Side-chain replacements in a minibinder to an archaeal DUF429 protein

The target is a DUF429 domain-containing protein from Archaea, and the sequence used here may represent just one of its domains. Its binding site combines hydrophobic residues on helices and strands with loops rich in charged side chains.

Target sequence: MMDHQESEEIVVGVDPGVCRFNTEIRARARDEKIIITIKSDCPAVEDLGKCIKEIDPVSALAMPYSRNPIYLKAGKVLKHSTCPVPMAILKCIEVAAGLALKRDVIVKFRM

Starting binder, a helical minibinder of 63 residues: GEEFKSEEEEERYLRKEFKKFVKRATRKKGKLSDKEVDELVDKLVDETGDYLKVLKEIMEIVK

All structures and effects described here come from computation, and none was measured by experiment. Each variant is compared with the template, the best design up to that point.

In the starting model, the binder's first helix lies along the target segment from Ala97 to Arg103. Binder residues Phe4, Glu10, Tyr13 and Leu14 surround target Leu101, while Phe18 and Phe21 meet target Leu99. The binder's third helix touches target Val58, Leu61 and Met63.

Variant R27K has a predicted affinity similar to that of the template. Arg27, in the first helix, makes no steady contact, whereas lysine forms a salt bridge with target Asp31. Exposed ion pairs compete with water, which may explain why this one adds little. The template is unchanged.

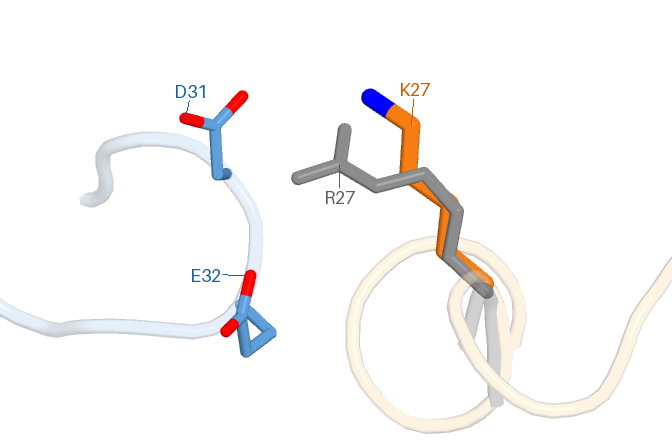
R27K near target Asp31 and Glu32, with the old side chain gray, the new one orange and target residues blue. In every panel, a dashed line is a polar contact in that particular model; the text goes by what most predictions agree on, which may be fewer bonds.

For R24H+A25I, predicted binding worsens. Binder Arg24 lies against target Ala29 and Asp31 and hydrogen-bonds to the backbone of Ala97, while Ala25 only grazes target Val58. The variant cannot be placed reliably on the target. Either histidine's shorter reach or isoleucine's bulk could be responsible.

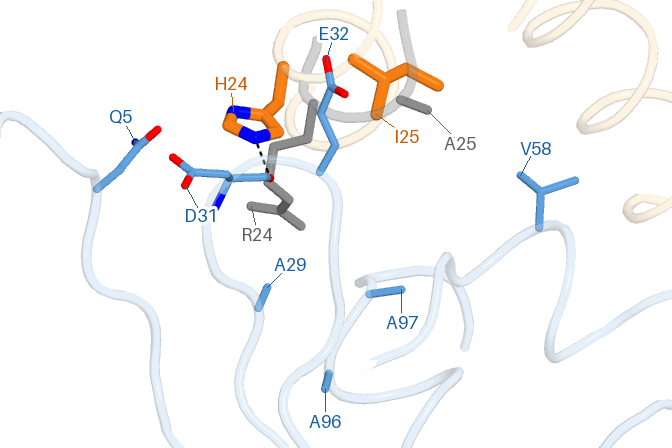
R24H+A25I with target Ala29, Asp31, Val58 and Ala97.

If F18W+R24Y is made, binding is likely to be poorer. Binder Phe18 rests on target Leu99, where tryptophan would need more room, and tyrosine cannot copy the charge or flexibility of Arg24. No dependable binding geometry emerges, and the two effects cannot be separated.

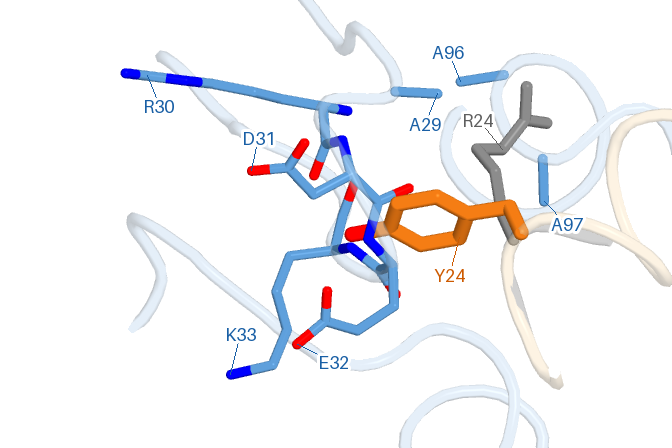
R24Y laid onto the template's pose, near target Ala29, Asp31 and Ala97.

With L14I+Y51M, the binder's predicted hold loosens and its position becomes uncertain. Binder Leu14 contacts target Leu101. Tyr51, in the third helix, touches target Leu61 and Leu99 and hydrogen-bonds to Glu94. Methionine lacks the hydroxyl for that bond, although the altered branching at position 14 may also contribute.

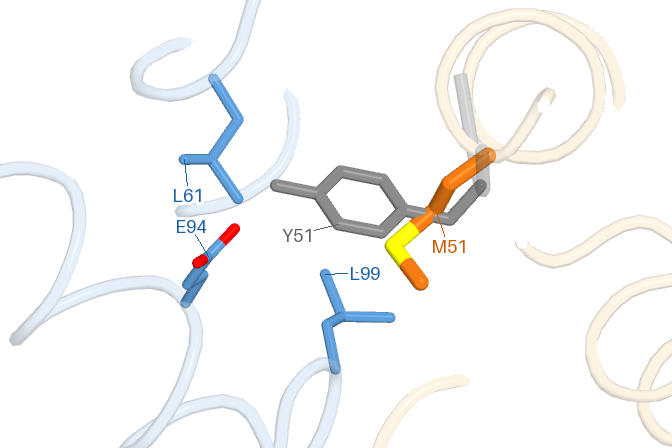
Y51M laid onto the template's pose, near target Leu61, Glu94 and Leu99.

Variant A25R has lower predicted affinity. The original alanine just reaches target Val58, and with arginine the complex is no longer modelled reliably. Since this replacement stands alone, it suggests that a long, charged side chain fits poorly here, despite the target's nearby acidic residues.

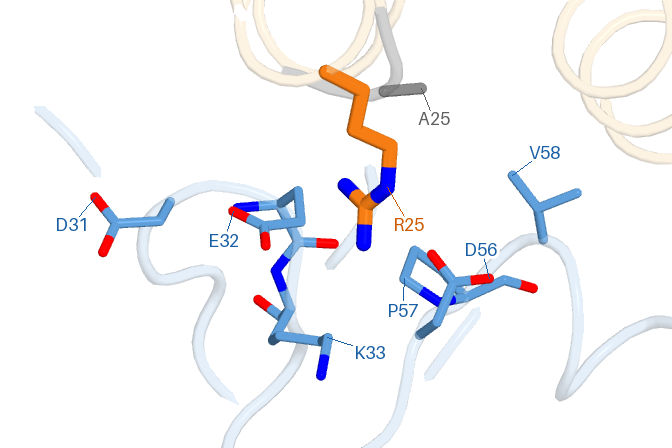
A25R laid onto the template's pose, near target Glu32, Asp56 and Val58.

The pair E10M+A25F also worsens computed binding, leaving no well-defined complex. Binder Glu10 lies against target Leu101 and forms a salt bridge with Arg103, which neutral methionine cannot do. Phenylalanine again puts bulk at position 25. Either change could account for the result.

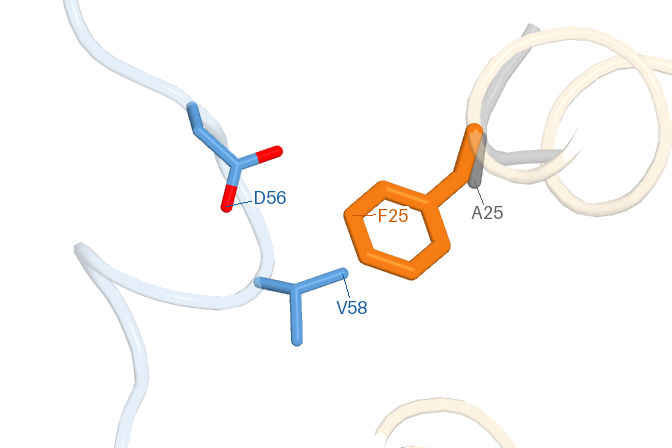
A25F beside target Asp56 and Val58.

If L14A+R24I is made, poorer binding is expected. Alanine offers less surface to target Leu101, and isoleucine cannot supply the side-chain hydrogen bond from position 24 to target Ala97. These are plausible costs, but the model is too uncertain to show the new contacts.

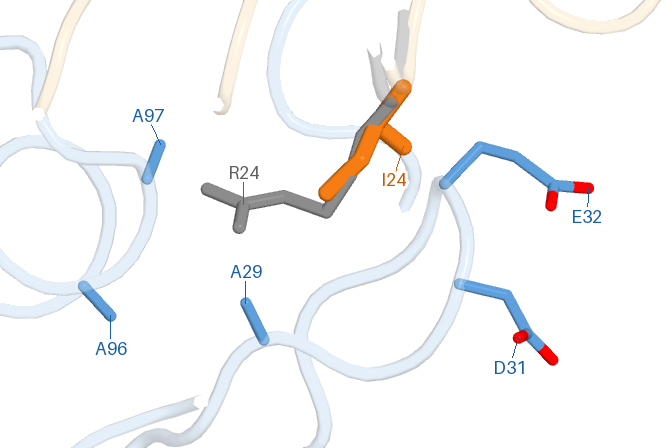
R24I laid onto the template's pose, near target Ala29, Asp31 and Ala97.

With E10R+F18L, the modelled hold loosens, and no trustworthy arrangement is found. Arginine puts a positive charge where glutamate paired with target Arg103, and leucine removes the aromatic ring from target Leu99. Repulsion and reduced packing are both possible causes.

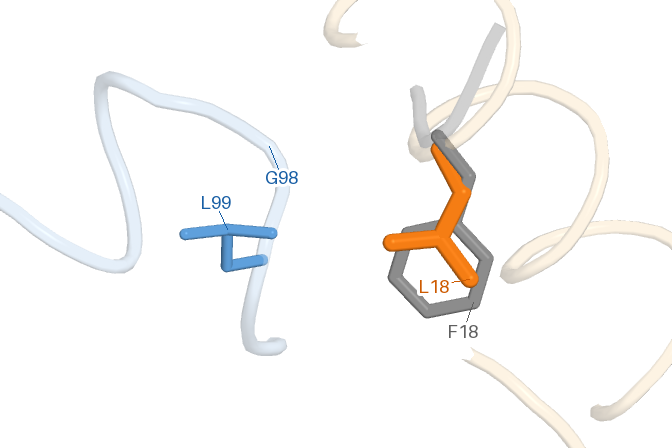
F18L beside target Gly98 and Leu99.

Variant L14V has similar predicted affinity. Valine contacts target Leu101 just as leucine does, so a somewhat smaller hydrophobic side chain appears sufficient. With no clear gain, the template keeps Leu14.

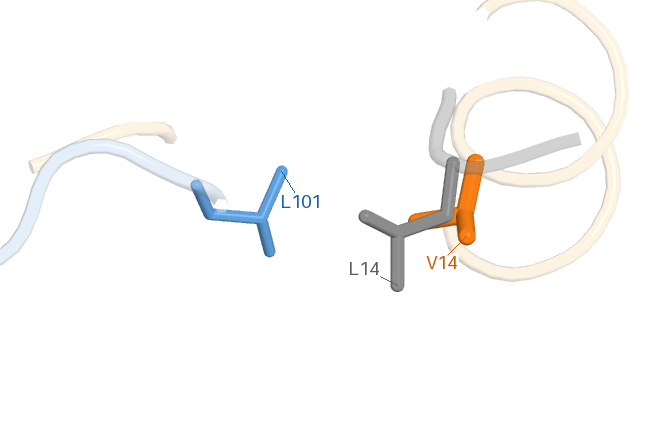
L14V beside target Leu101.

For R27N, computed binding worsens and the binder's placement becomes unreliable. Arg27 has no steady partner, so lost contacts do not explain this. Because lysine is tolerated, positive charge near target Asp31 and Glu32 may matter, or asparagine may simply support the helix less well.

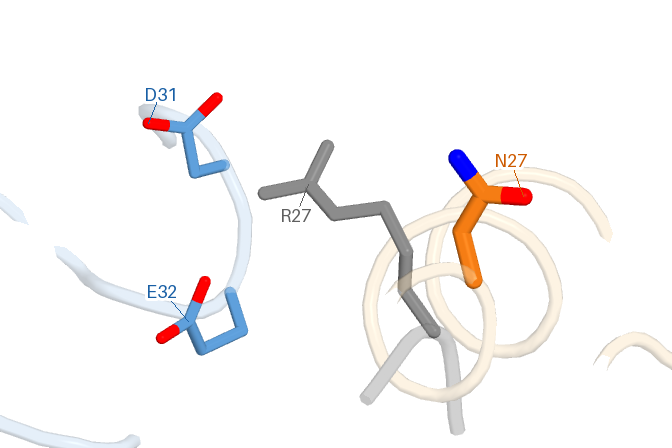
R27N laid onto the template's pose, near target Asp31 and Glu32.

If E2Q+F18G is made, binding is likely to be poorer, with no credible complex to inspect. Binder Glu2, in the N-terminal loop, hydrogen-bonds to target Lys102 and Arg103, largely through backbone atoms that glutamine retains. Glycine removes the side chain that met target Leu99 and tends to destabilize helices, making it the likelier cause, though this pair cannot prove it.

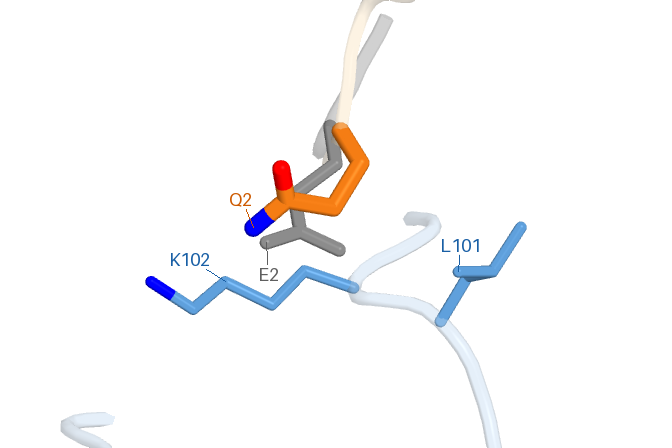
E2Q laid onto the template's pose, near target Leu101 and Lys102.

With G1N, the predicted hold tightens greatly. Asparagine, like glycine, only brushes target Lys102, Arg103 and Asp104, so its own contacts do not explain the gain. The whole binder shifts, however. Its Leu14 now reaches target Leu99 and Ala100 as well as Leu101, while Phe21 leaves target Val58 and Leu99. Binder Glu17 leaves target Gly98 and approaches the like-charged target Glu8. The benefit may come from this new seating, and the G1N design becomes the template.

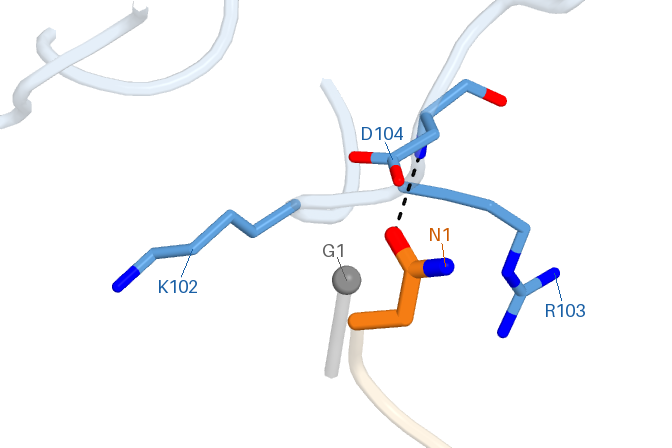
G1N beside target Lys102, Arg103 and Asp104.

Variant E17D+Y51E has much lower predicted affinity and no reliable placement. In the new template, binder Tyr51 only skims target Gly98 and Leu99. Glutamate would bring a charge to this nonpolar patch, while aspartate keeps the negative charge near target Glu8 and favors helices less. Their separate costs are unknown.

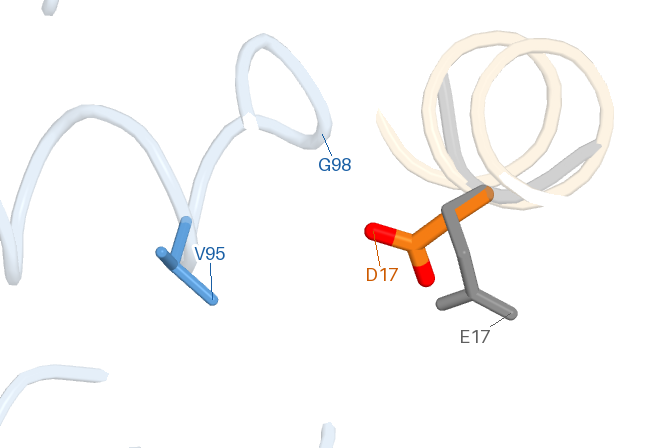
E17D laid onto the template's pose, near target Val95 and Gly98.

For E2Q+E10F, computed binding worsens sharply. Binder Glu2 makes only glancing contact with target Arg103 in this template, whereas glutamine lies against Leu101 and Lys102 and restores backbone hydrogen bonds. Phe10 still touches target Leu101 but cannot form the salt bridge with Arg103. That loss may outweigh the added contacts, although neither replacement is tested alone.

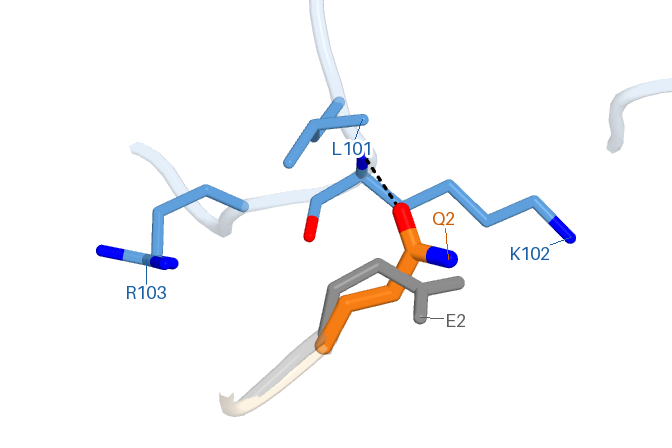
E2Q with target Leu101, Lys102 and Arg103.

If L14Q is made, binding is likely to be comparable. Glutamine keeps the contact with target Leu101 and trades packing on Leu99 and Ala100 for a hydrogen bond to the Leu99 backbone, apparently an even exchange. Elsewhere, binder Arg24 and Arg27 reach target Gln5, Lys28 bonds to the backbone of target Asp3, and Glu17 moves away from target Glu8. The template stays as it is.

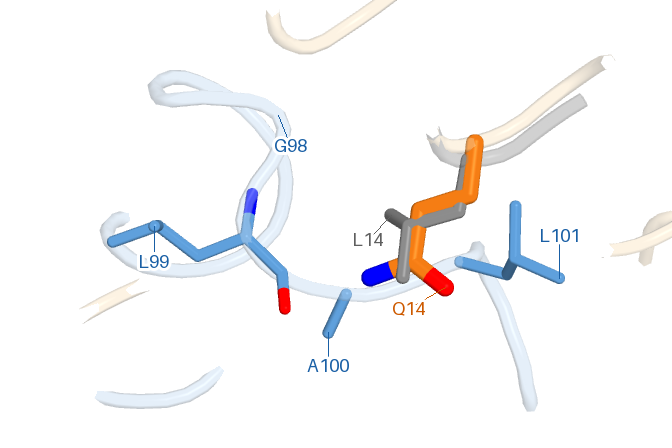
L14Q with target Gly98, Leu99, Ala100 and Leu101.

With K28M, the predicted hold is essentially unchanged. Binder Lys28 forms a salt bridge with target Asp31, which methionine scarcely touches. The bridge may be worth little, or its loss may be offset as binder Arg24 and Arg27 meet target Gln5 and Glu17 leaves target Glu8. Lys28 is retained.

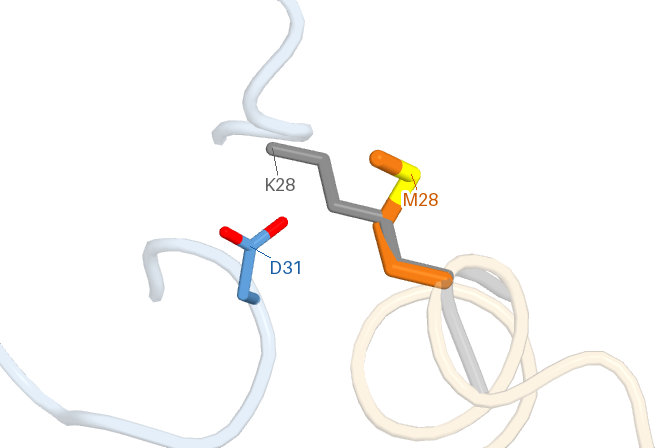
K28M beside target Asp31.

Variant F18V has much lower predicted affinity. Binder Phe18 covers target Gly98 and Leu99, but valine hardly reaches them. Binder Leu14 also loses target Leu99, Lys28 loses packing on target Asp31, and new contacts from Glu17, Arg24 and Tyr51 fail to compensate. Glycine leaves the target's backbone exposed, a surface that probably suits a flat ring. The earlier pairs containing tryptophan, leucine or glycine at position 18 are consistent with a preference for phenylalanine.

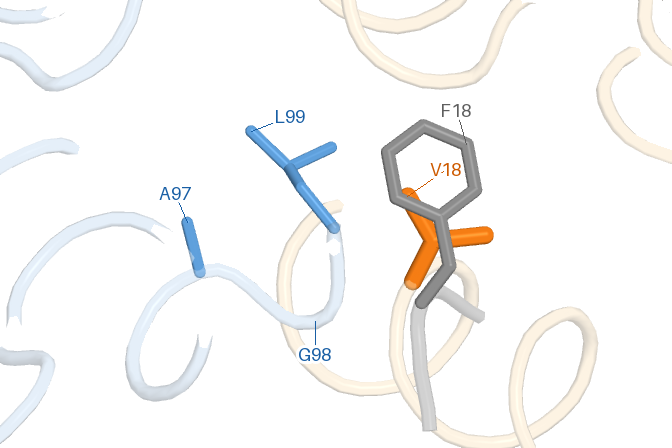
F18V with target Ala97, Gly98 and Leu99.

For E11D+Y51P, computed binding improves. Neither glutamate nor aspartate at binder position 11 contacts the target steadily, and Pro51, near the start of the third helix, only grazes target Leu99. Binder Arg24 and Arg27 engage target Gln5, and Glu17 leaves target Glu8, but these changes also accompany L14Q and K28M without a net gain. The contacts therefore leave the improvement unexplained, and neither replacement can be credited alone. Both are carried forward.

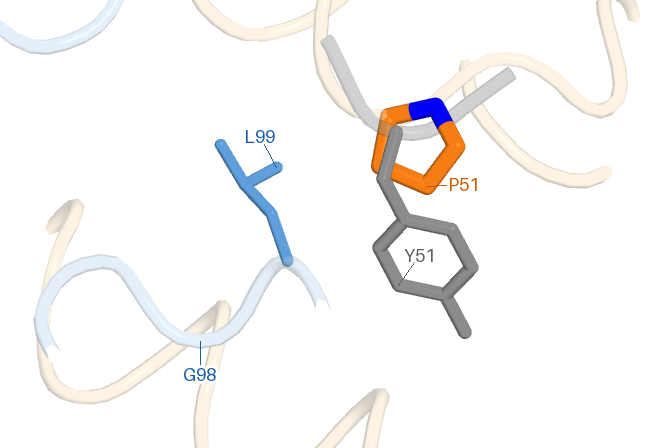
Y51P beside target Gly98 and Leu99.

The best design is thus G1N+E11D+Y51P. It is predicted to bind far better than the starting design, and its interface is modelled with confidence.

Final sequence: NEEFKSEEEEDRYLRKEFKKFVKRATRKKGKLSDKEVDELVDKLVDETGDPLKVLKEIMEIVK

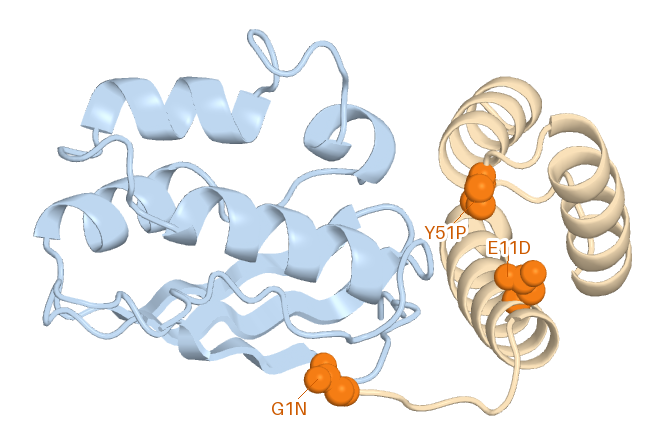
The final complex, with the target pale blue, the binder pale orange and the side chains that differ from the start as orange spheres.

The predictions favor a binder that covers the target from Gly98 to Leu101 with a mainly hydrophobic face. Binder Phe18 on target Gly98 and Leu99 is the clearest requirement. Phe4, Tyr13 and Leu14 enclose target Leu101, with position 14 also accepting valine or glutamine in the templates tested. Binder Phe21 sits among target Ala29, Ile34, Pro57 and Ala97, while Leu52 and Leu55 cover target Val58, although these three binder positions were never varied.

Around this core, the models favor Asn1, which in the final complex hydrogen-bonds to the backbone of target Asp104, and the pair Asp11 and Pro51. They also support keeping Glu10 opposite target Arg103 and Arg24 along target Gln5 to Ser7, though both were replaced only in pairs. Position 27 appears to suit a long basic side chain and position 25 a small one, while the charge at 28 seems dispensable. The changes to avoid, on these predictions, are shrinking Phe18, enlarging Ala25, placing asparagine at 27 and, less certainly, removing the negative charge at 10 or adding one at 51.